# Exploring a nanobody interface with a Clostridium protein

The target is a molybdenum cofactor synthesis domain-containing protein from Clostridium.

Target sequence: MITAGIITVNDKGYKEEDDYRGRIIKRYLENRGYQILKYKILKSNQVDLENEMKYMSDELKVNLILTTGGIACRPTDIVPEATKNVIMKEVSGIAEGIRYYNLQRSKNVMLSRGVSGIRGETLIVNLPENPKYLISSLDFALETIEYGVEMVINKIKDCVI

Starting nanobody, numbered sequentially rather than by an antibody scheme: QVQLVESGGGVVQPGRSLRLSCAASGFTISNKLMGWYRQAPGKQRELVASILIFIDLQNYADSVKGRFTISRDNSKNTMYLQMNSLKPEDTAVYYCAKLDWGPSGDIVEYWGQGTQVTVSS

In silico complex, binder last:
């Protein structure tokens, strides 16, 4: 069974029931049989975000962390930096693929700075803030993300890439 | 061509119920943000209820909470508004809407034609 954590970065103080972004991610993961071990809404604080990712990876040992929000160019957008500080291996093709896919809908996607990488046995992927692009990113990438998780936890014998 | 067609409006006595339907064509509602708006005489259109259909995330105006329920039937590509315990102040033209995410919140991409709901004795 594959386990996951969800992090929404939102400075407005929304509760989980009003967090469209996190609930979209939760629905997509549940539809694919993931067990959600933790769902956290955080403000734009880099140390808190790094600590949460480490907690989910090191203590809860989730296989996948999906984040939403905080990946553009605003002064408070620090999720890519926090993610880079906690991963040991970049898996840049996931983030690049998501940007390329969404770029077909808006040139402003050039300003997206999301990253993806591995900490221990956890794959971490930054997703867009806007629900439109969050949905398209999940539709496009989640199957490949899952295959990546299976590689990270050493369940793939014969790799096709 | 996107079209939204409302039905189910009418004249009813206070305390009674109506169910509005919104049949969509030109797109599939199953993964969309949809809503009901209303416009009373002399007033601006106001949001009554909205739903992000595929996660069943619903929001309601305070004036209708507990009385109105938004729902859908994806196989018929139709959204509904169940309106219970109707009051005279619910009298308005009700509009179905397809919403999207804008810079400052939800925006309406497409409006339906509207259906009249009148609550009077």
């Amino acid at each position: 069974m594959i386990t996951a954590g969800i992090i929404t970065v939102n400075d407005k103080g929304y509760k989980e029931e009003d967090d469209y972004r996190g609930r979209i991610i939760k629905r997509y993961l549940e539809n694919r049989g993931y067990q959600i071990l933790k769902y956290k809404i955080l403000k734009s604080n880099q140390v808190d975000l790094e600590n949460e990712m480490k907690y989910m990876s090191d203590e809860l040992k989730v296989n996948l962390i999906l984040t939403t929000g905080g990946i553009a160019c605003r002064p408070t957008d620090i999720v890519p930096e926090a993610t880079k500080n906690v991963i040991m291996k970049e898996v840049s093709g996931i983030a690049e693929g998501i940007r390329y896919y969404n770029l077909q809908r808006s040139k402003n996607v050039m300003l997206s700075r999301g990253v993806s990488g591995i900490r221990g046995e956890t794959l971490i992927v930054n997703l867009p803030e806007n629900p439109k692009y969050l949905i398209s990113s999940l539709d496009f990438a989640l199957e490949t993300i899952e295959y990546g998780v299976e590689m990270v936890i050493n369940k793939i014998k014969d790799c096709v890439i | 061509q996107v079209q939204l067609v409302e039905s189910g409006g009418g004249v009813v006595q206070p305390g009674r119920s109506l169910r509005l339907s919104c049949a969509a064509s030109g797109f599939t509602i199953s993964n969309k943000l949809m809503g009901w708006y209303r416009q009373a005489p002399g007033k601006q259109r106001e949001l009554v209820a909205s739903i992000l259909i595929f996660i069943d995330l619903q929001n309601y105006a305070d004036s209708v909470k507990g009385r109105f329920t938004i729902s859908r039937d994806n196989s018929k590509n139709t959204m509904y508004l169940q309106m219970n315990s109707l009051k005279p102040e619910d009298t308005a033209v009700y509009y179905c809407a397809k919403l999207d995410w804008g810079p400052s919140g939800d925006i309406v991409e497409y409006w339906g034609q509207g259906t009249q709901v009148t609550v009077s004795s």

All structures and outcomes here are computed predictions, and none has been confirmed by experiment.

## 1. W101R

The starting nanobody is our first baseline, and it has no reliable placement on the target, so the contacts of W101 in its CDR3 loop are unknown. Suppose this tryptophan were arginine: would the nanobody become a poorer binder?

Yes, it is predicted to be poorer. Its placement remains uncertain, so contacts cannot explain why, and W101 stays.

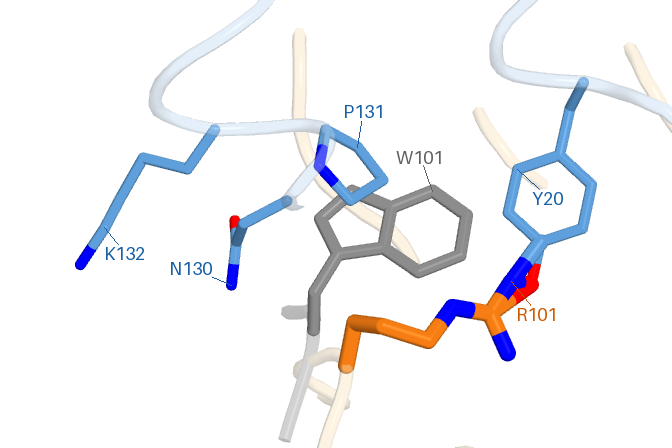
W101R near target Y20, N130, P131 and K132, with the old side chain gray, the new one orange and target residues blue. Throughout, dashed lines are the polar contacts of just the one model drawn; the description keeps to bonds found in a majority of the models.

## 2. L57Q

Binder L57, in CDR2, likewise has no known partners. Does a design with polar glutamine here outperform the baseline?

No, they are predicted to perform alike. Neither settles into a dependable pose, and leucine is retained.

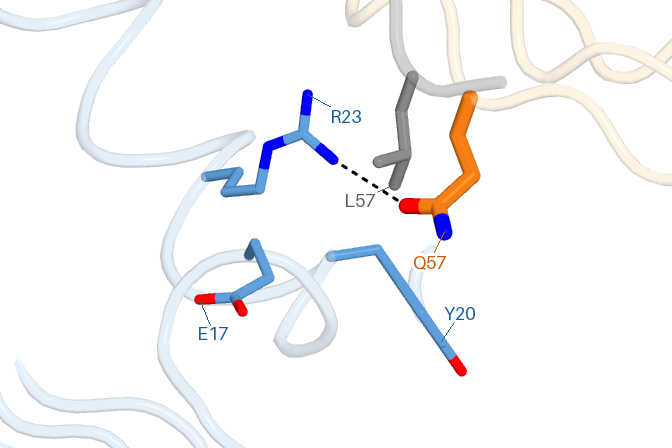
L57Q with target E17, Y20 and R23.

## 3. I55F

The contacts of binder I55, also in CDR2, are equally unclear. What happens to binding if we go with a larger, aromatic phenylalanine?

Predicted binding gets weaker. There is still no trustworthy interface to interpret, and the baseline stands.

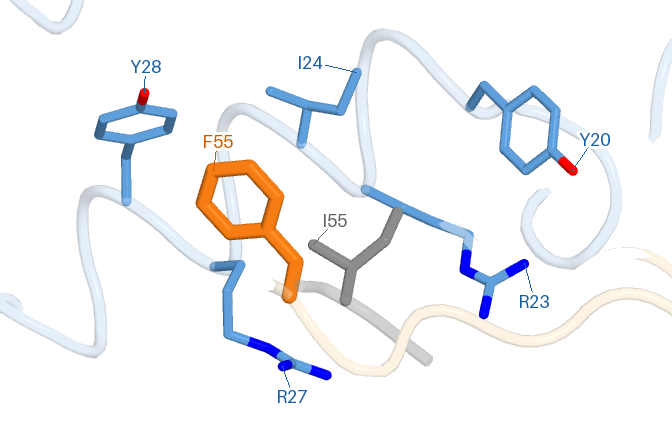
I55F with target Y20, R23, I24, R27 and Y28.

## 4. I55W

Tryptophan puts an even larger ring in place of the same isoleucine. Does that favor or disfavor binding?

It disfavors binding in the prediction. The pose is again too uncertain to supply a reason, and I55 stays.

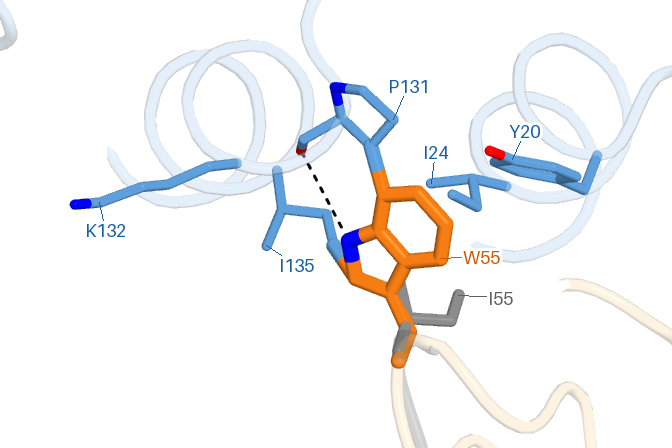
I55W with target Y20, I24, P131, K132 and I135, the old binder laid onto the new pose.

## 5. F54K

Next door in CDR2, F54 has no assignable contacts either. Would a design with positively charged lysine here be a stronger or a weaker candidate?

Far stronger, the prediction suggests. The nanobody now takes a credible pose, with K54 forming a salt bridge to D139 on a target helix. Phenylalanine cannot pair with an acidic side chain this way, so the new charge probably helps anchor the loop. F54K becomes the baseline.

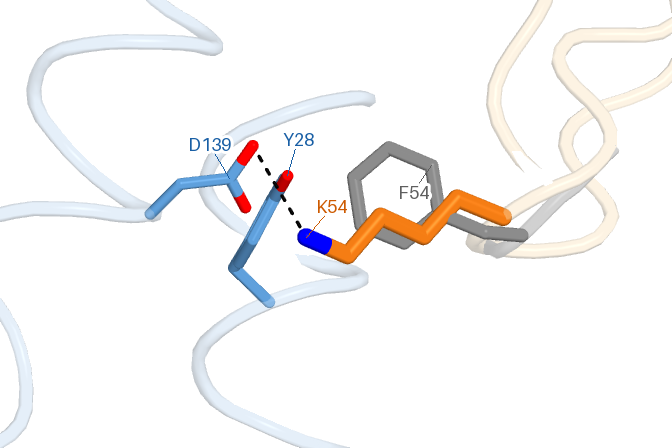
F54K with target Y28 and D139, the old binder laid onto the new pose.

## 6. I55T

In this baseline, binder I55 rests against the target's helical residues I24, R27 and Y28, and makes a backbone hydrogen bond to R27. With threonine here, does the binder become less sticky?

Yes, it is predicted to be far less sticky, and the pose becomes unreliable. Threonine is branched like isoleucine but smaller and polar, so it likely covers this largely nonpolar patch poorly. I55 is kept.

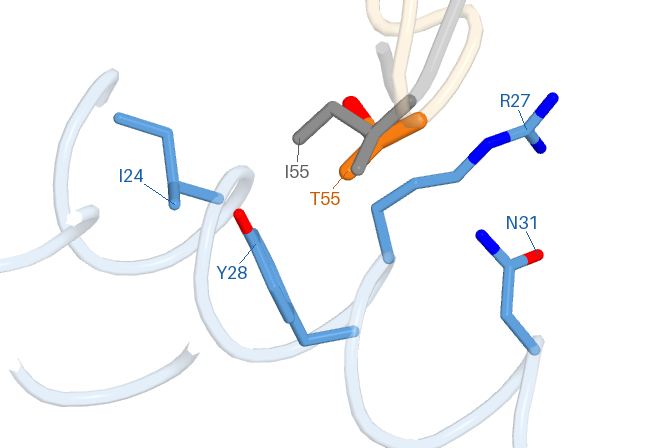
I55T with target I24, R27, Y28 and N31.

## 7. L52I

Binder L52, in CDR2, touches target I135. Suppose it were isoleucine: would that make a poorer binder?

No, a better one, by prediction. I52 keeps the contact with target I135 and also reaches Y20 and I24. The two side chains are equal in size, so moving the branch nearer the backbone seems to improve the fit against these helical residues. The baseline is now F54K+L52I.

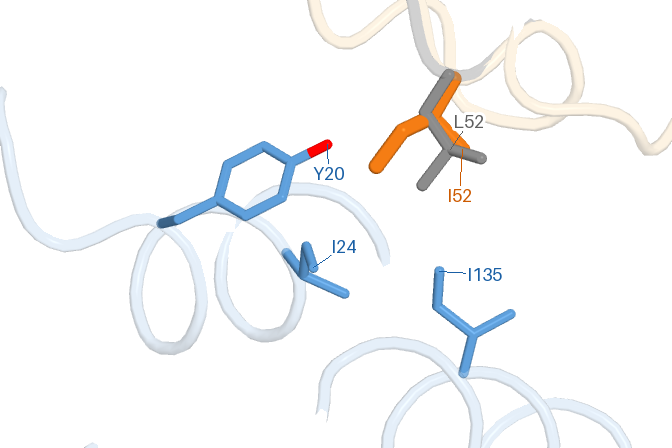
L52I with target Y20, I24 and I135.

## 8. I52K

This mutation puts lysine where binder I52 meets target Y20, I24 and I135. Does the design outperform the baseline?

No, it is predicted to underperform by a wide margin, and it loses its well-defined placement. Burying a charge among hydrophobic side chains is the likely cost. I52 stays.

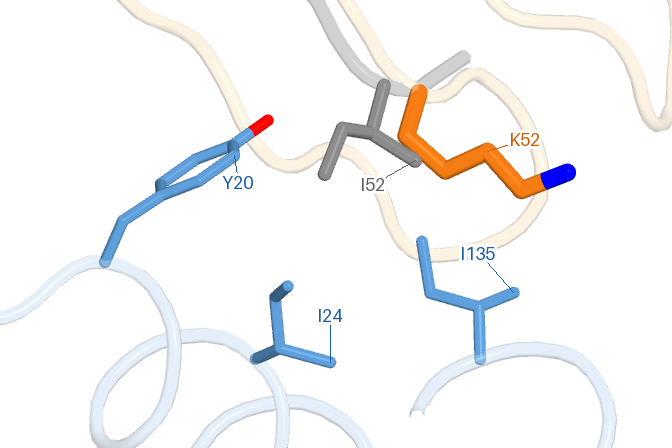
I52K with target Y20, I24 and I135.

## 9. I53V

Binder I53 lies between two contacting CDR2 residues but makes no consistent contact itself. What happens if we shorten it to valine?

Very little: predicted binding is roughly unchanged. Valine does not engage the target either, so the missing carbon probably contributes little there. The baseline keeps I53.

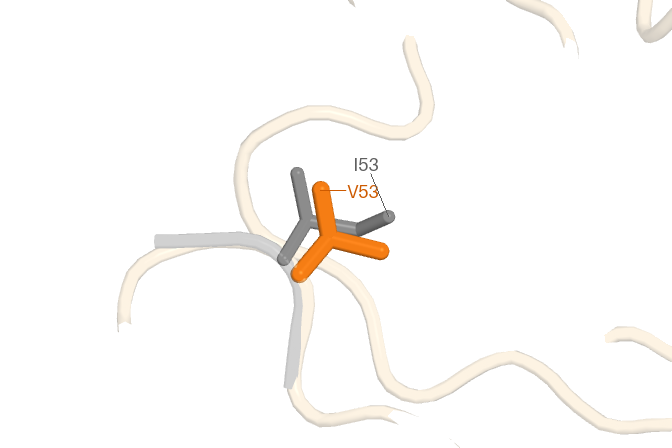
I53V, with no target residue close enough to draw.

## 10. L57V

Binder L57 now lies against target Y20, R23 and I24. Does the smaller valine favor or disfavor binding?

Neither, according to the prediction. V57 keeps those partners and adds target R27. Elsewhere, binder K65 gains a salt bridge to target D18, while binder N59 loses its hydrogen bond to target R23. These changes may offset each other, and the mutation is not carried forward.

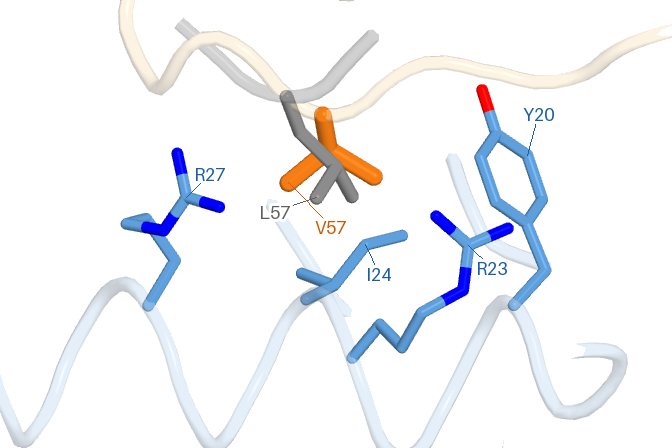
L57V with target Y20, R23, I24 and R27.

## 11. D106I

Binder D106, in CDR3, has no lasting contact with the target. Would swapping this acid for hydrophobic isoleucine give a stronger or a weaker candidate?

Stronger, as modelled. I106 settles against target Y20, and binder S50 gains a hydrogen bond to the same tyrosine. Meanwhile, binder L57 loses touch with target Y20, and binder W101 with target I135. A nonpolar neighbor plausibly suits the tyrosine ring well enough to outweigh those losses. The baseline becomes F54K+L52I+D106I.

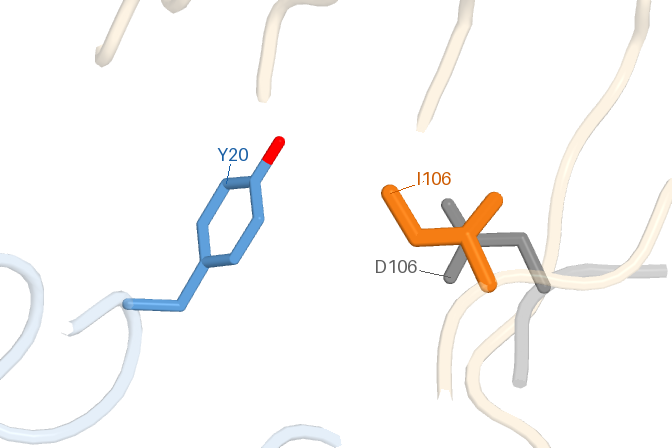
D106I with target Y20.

## 12. I55K

Binder I55 still sits against target I24, R27 and Y28, with its backbone hydrogen bond to R27. With lysine here, does the binder become less sticky?

Yes, predicted binding falls sharply, and no dependable pose remains. A positive charge probably suits neither the nonpolar patch nor nearby target R27. Together with the threonine and aromatic designs, this suggests a preference for a medium-sized aliphatic side chain. I55 stays.

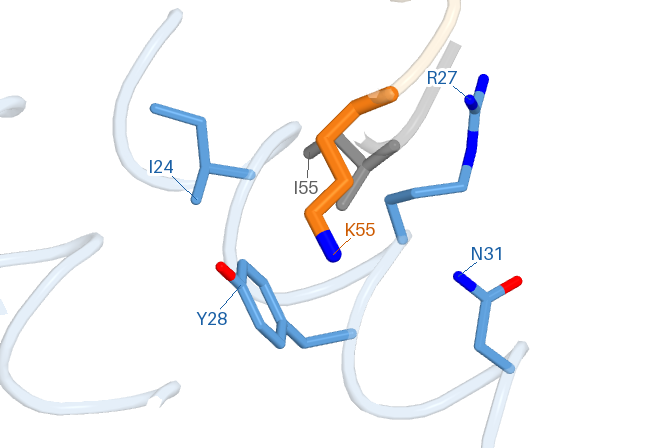
I55K with target I24, R27, Y28 and N31.

## 13. W101F

Binder W101 now contacts target Y20, P131 and K132. Suppose it were phenylalanine: would the binder be poorer?

No, it is expected to be about as good. F101 keeps those contacts and adds target I135. Target Y20 regains binder L57 but loses binder I106 and the hydrogen bond from binder S50. The smaller ring appears to do much the same job, and the baseline is unchanged.

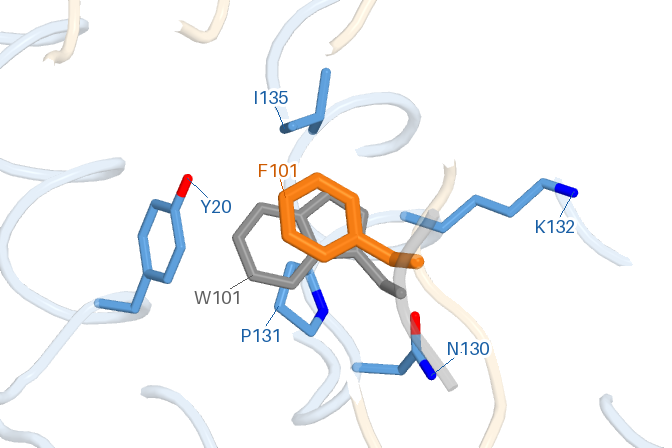
W101F with target Y20, N130, P131, K132 and I135.

## 14. N59V

Binder N59, in CDR2, leans on target Y20 and hydrogen bonds to target R23. Does a valine design outperform the baseline?

No, it underperforms in the prediction. V59 still touches target Y20, but its side chain cannot accept a hydrogen bond from the arginine. That loss is the likely cause, and N59 is retained.

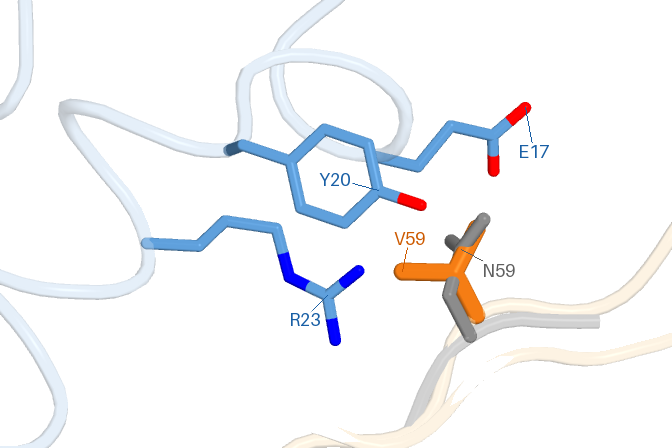
N59V with target E17, Y20 and R23.

## 15. S30R

Binder S30, in CDR1, has no regular partner on the target. What happens if we go with arginine?

Computed binding stays about the same. R30 finds no stable partner either, and binder G102 loses its backbone hydrogen bond to target loop residue N130 at little apparent cost. S30 stays.

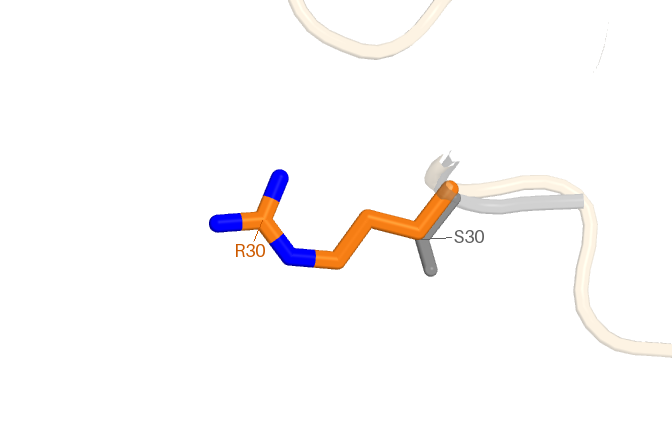
S30R, with no target residue near enough to show.

## What this target wants from a binder

The best design overall is F54K+L52I+D106I. It is predicted to bind far better than the start, with moderate confidence in the modelled interface.

Final sequence: QVQLVESGGGVVQPGRSLRLSCAASGFTISNKLMGWYRQAPGKQRELVASIIIKIDLQNYADSVKGRFTISRDNSKNTMYLQMNSLKPEDTAVYYCAKLDWGPSGIIVEYWGQGTQVTVSS

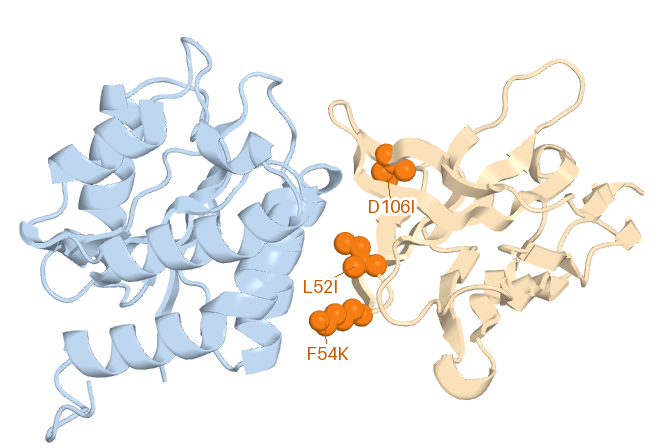
The final complex, with the target pale blue, the binder pale orange and the side chains of F54K+L52I+D106I as orange spheres.

The predictions favor an interface carried mainly by CDR2 against the target's helices. They prefer isoleucine at binder position 52, against target I24 and I135, and at position 55, against target I24, R27 and Y28. Polar side chains do well where they have a matching partner: binder K54 with target D139, and binder N59 with target R23. Backbone hydrogen bonds also link binder D56 to target R27 and binder Q58 to target R23.

In CDR3, the predictions favor hydrophobic isoleucine at 106 beside target Y20, and accept either tryptophan or phenylalanine at 101. Binder positions 30, 53 and 57 tolerate the mutations tried.

The changes to avoid most are lysine at binder position 52 or 55 and threonine at 55, followed by losing the hydrogen-bonding side chain at 59. Aromatics at 55 and arginine at 101 are also disfavored, though they are tested only in designs without a reliable pose. Overall, the predictions favor compact hydrophobic side chains on the target's nonpolar patch, with a positive charge placed where it can meet an acidic partner.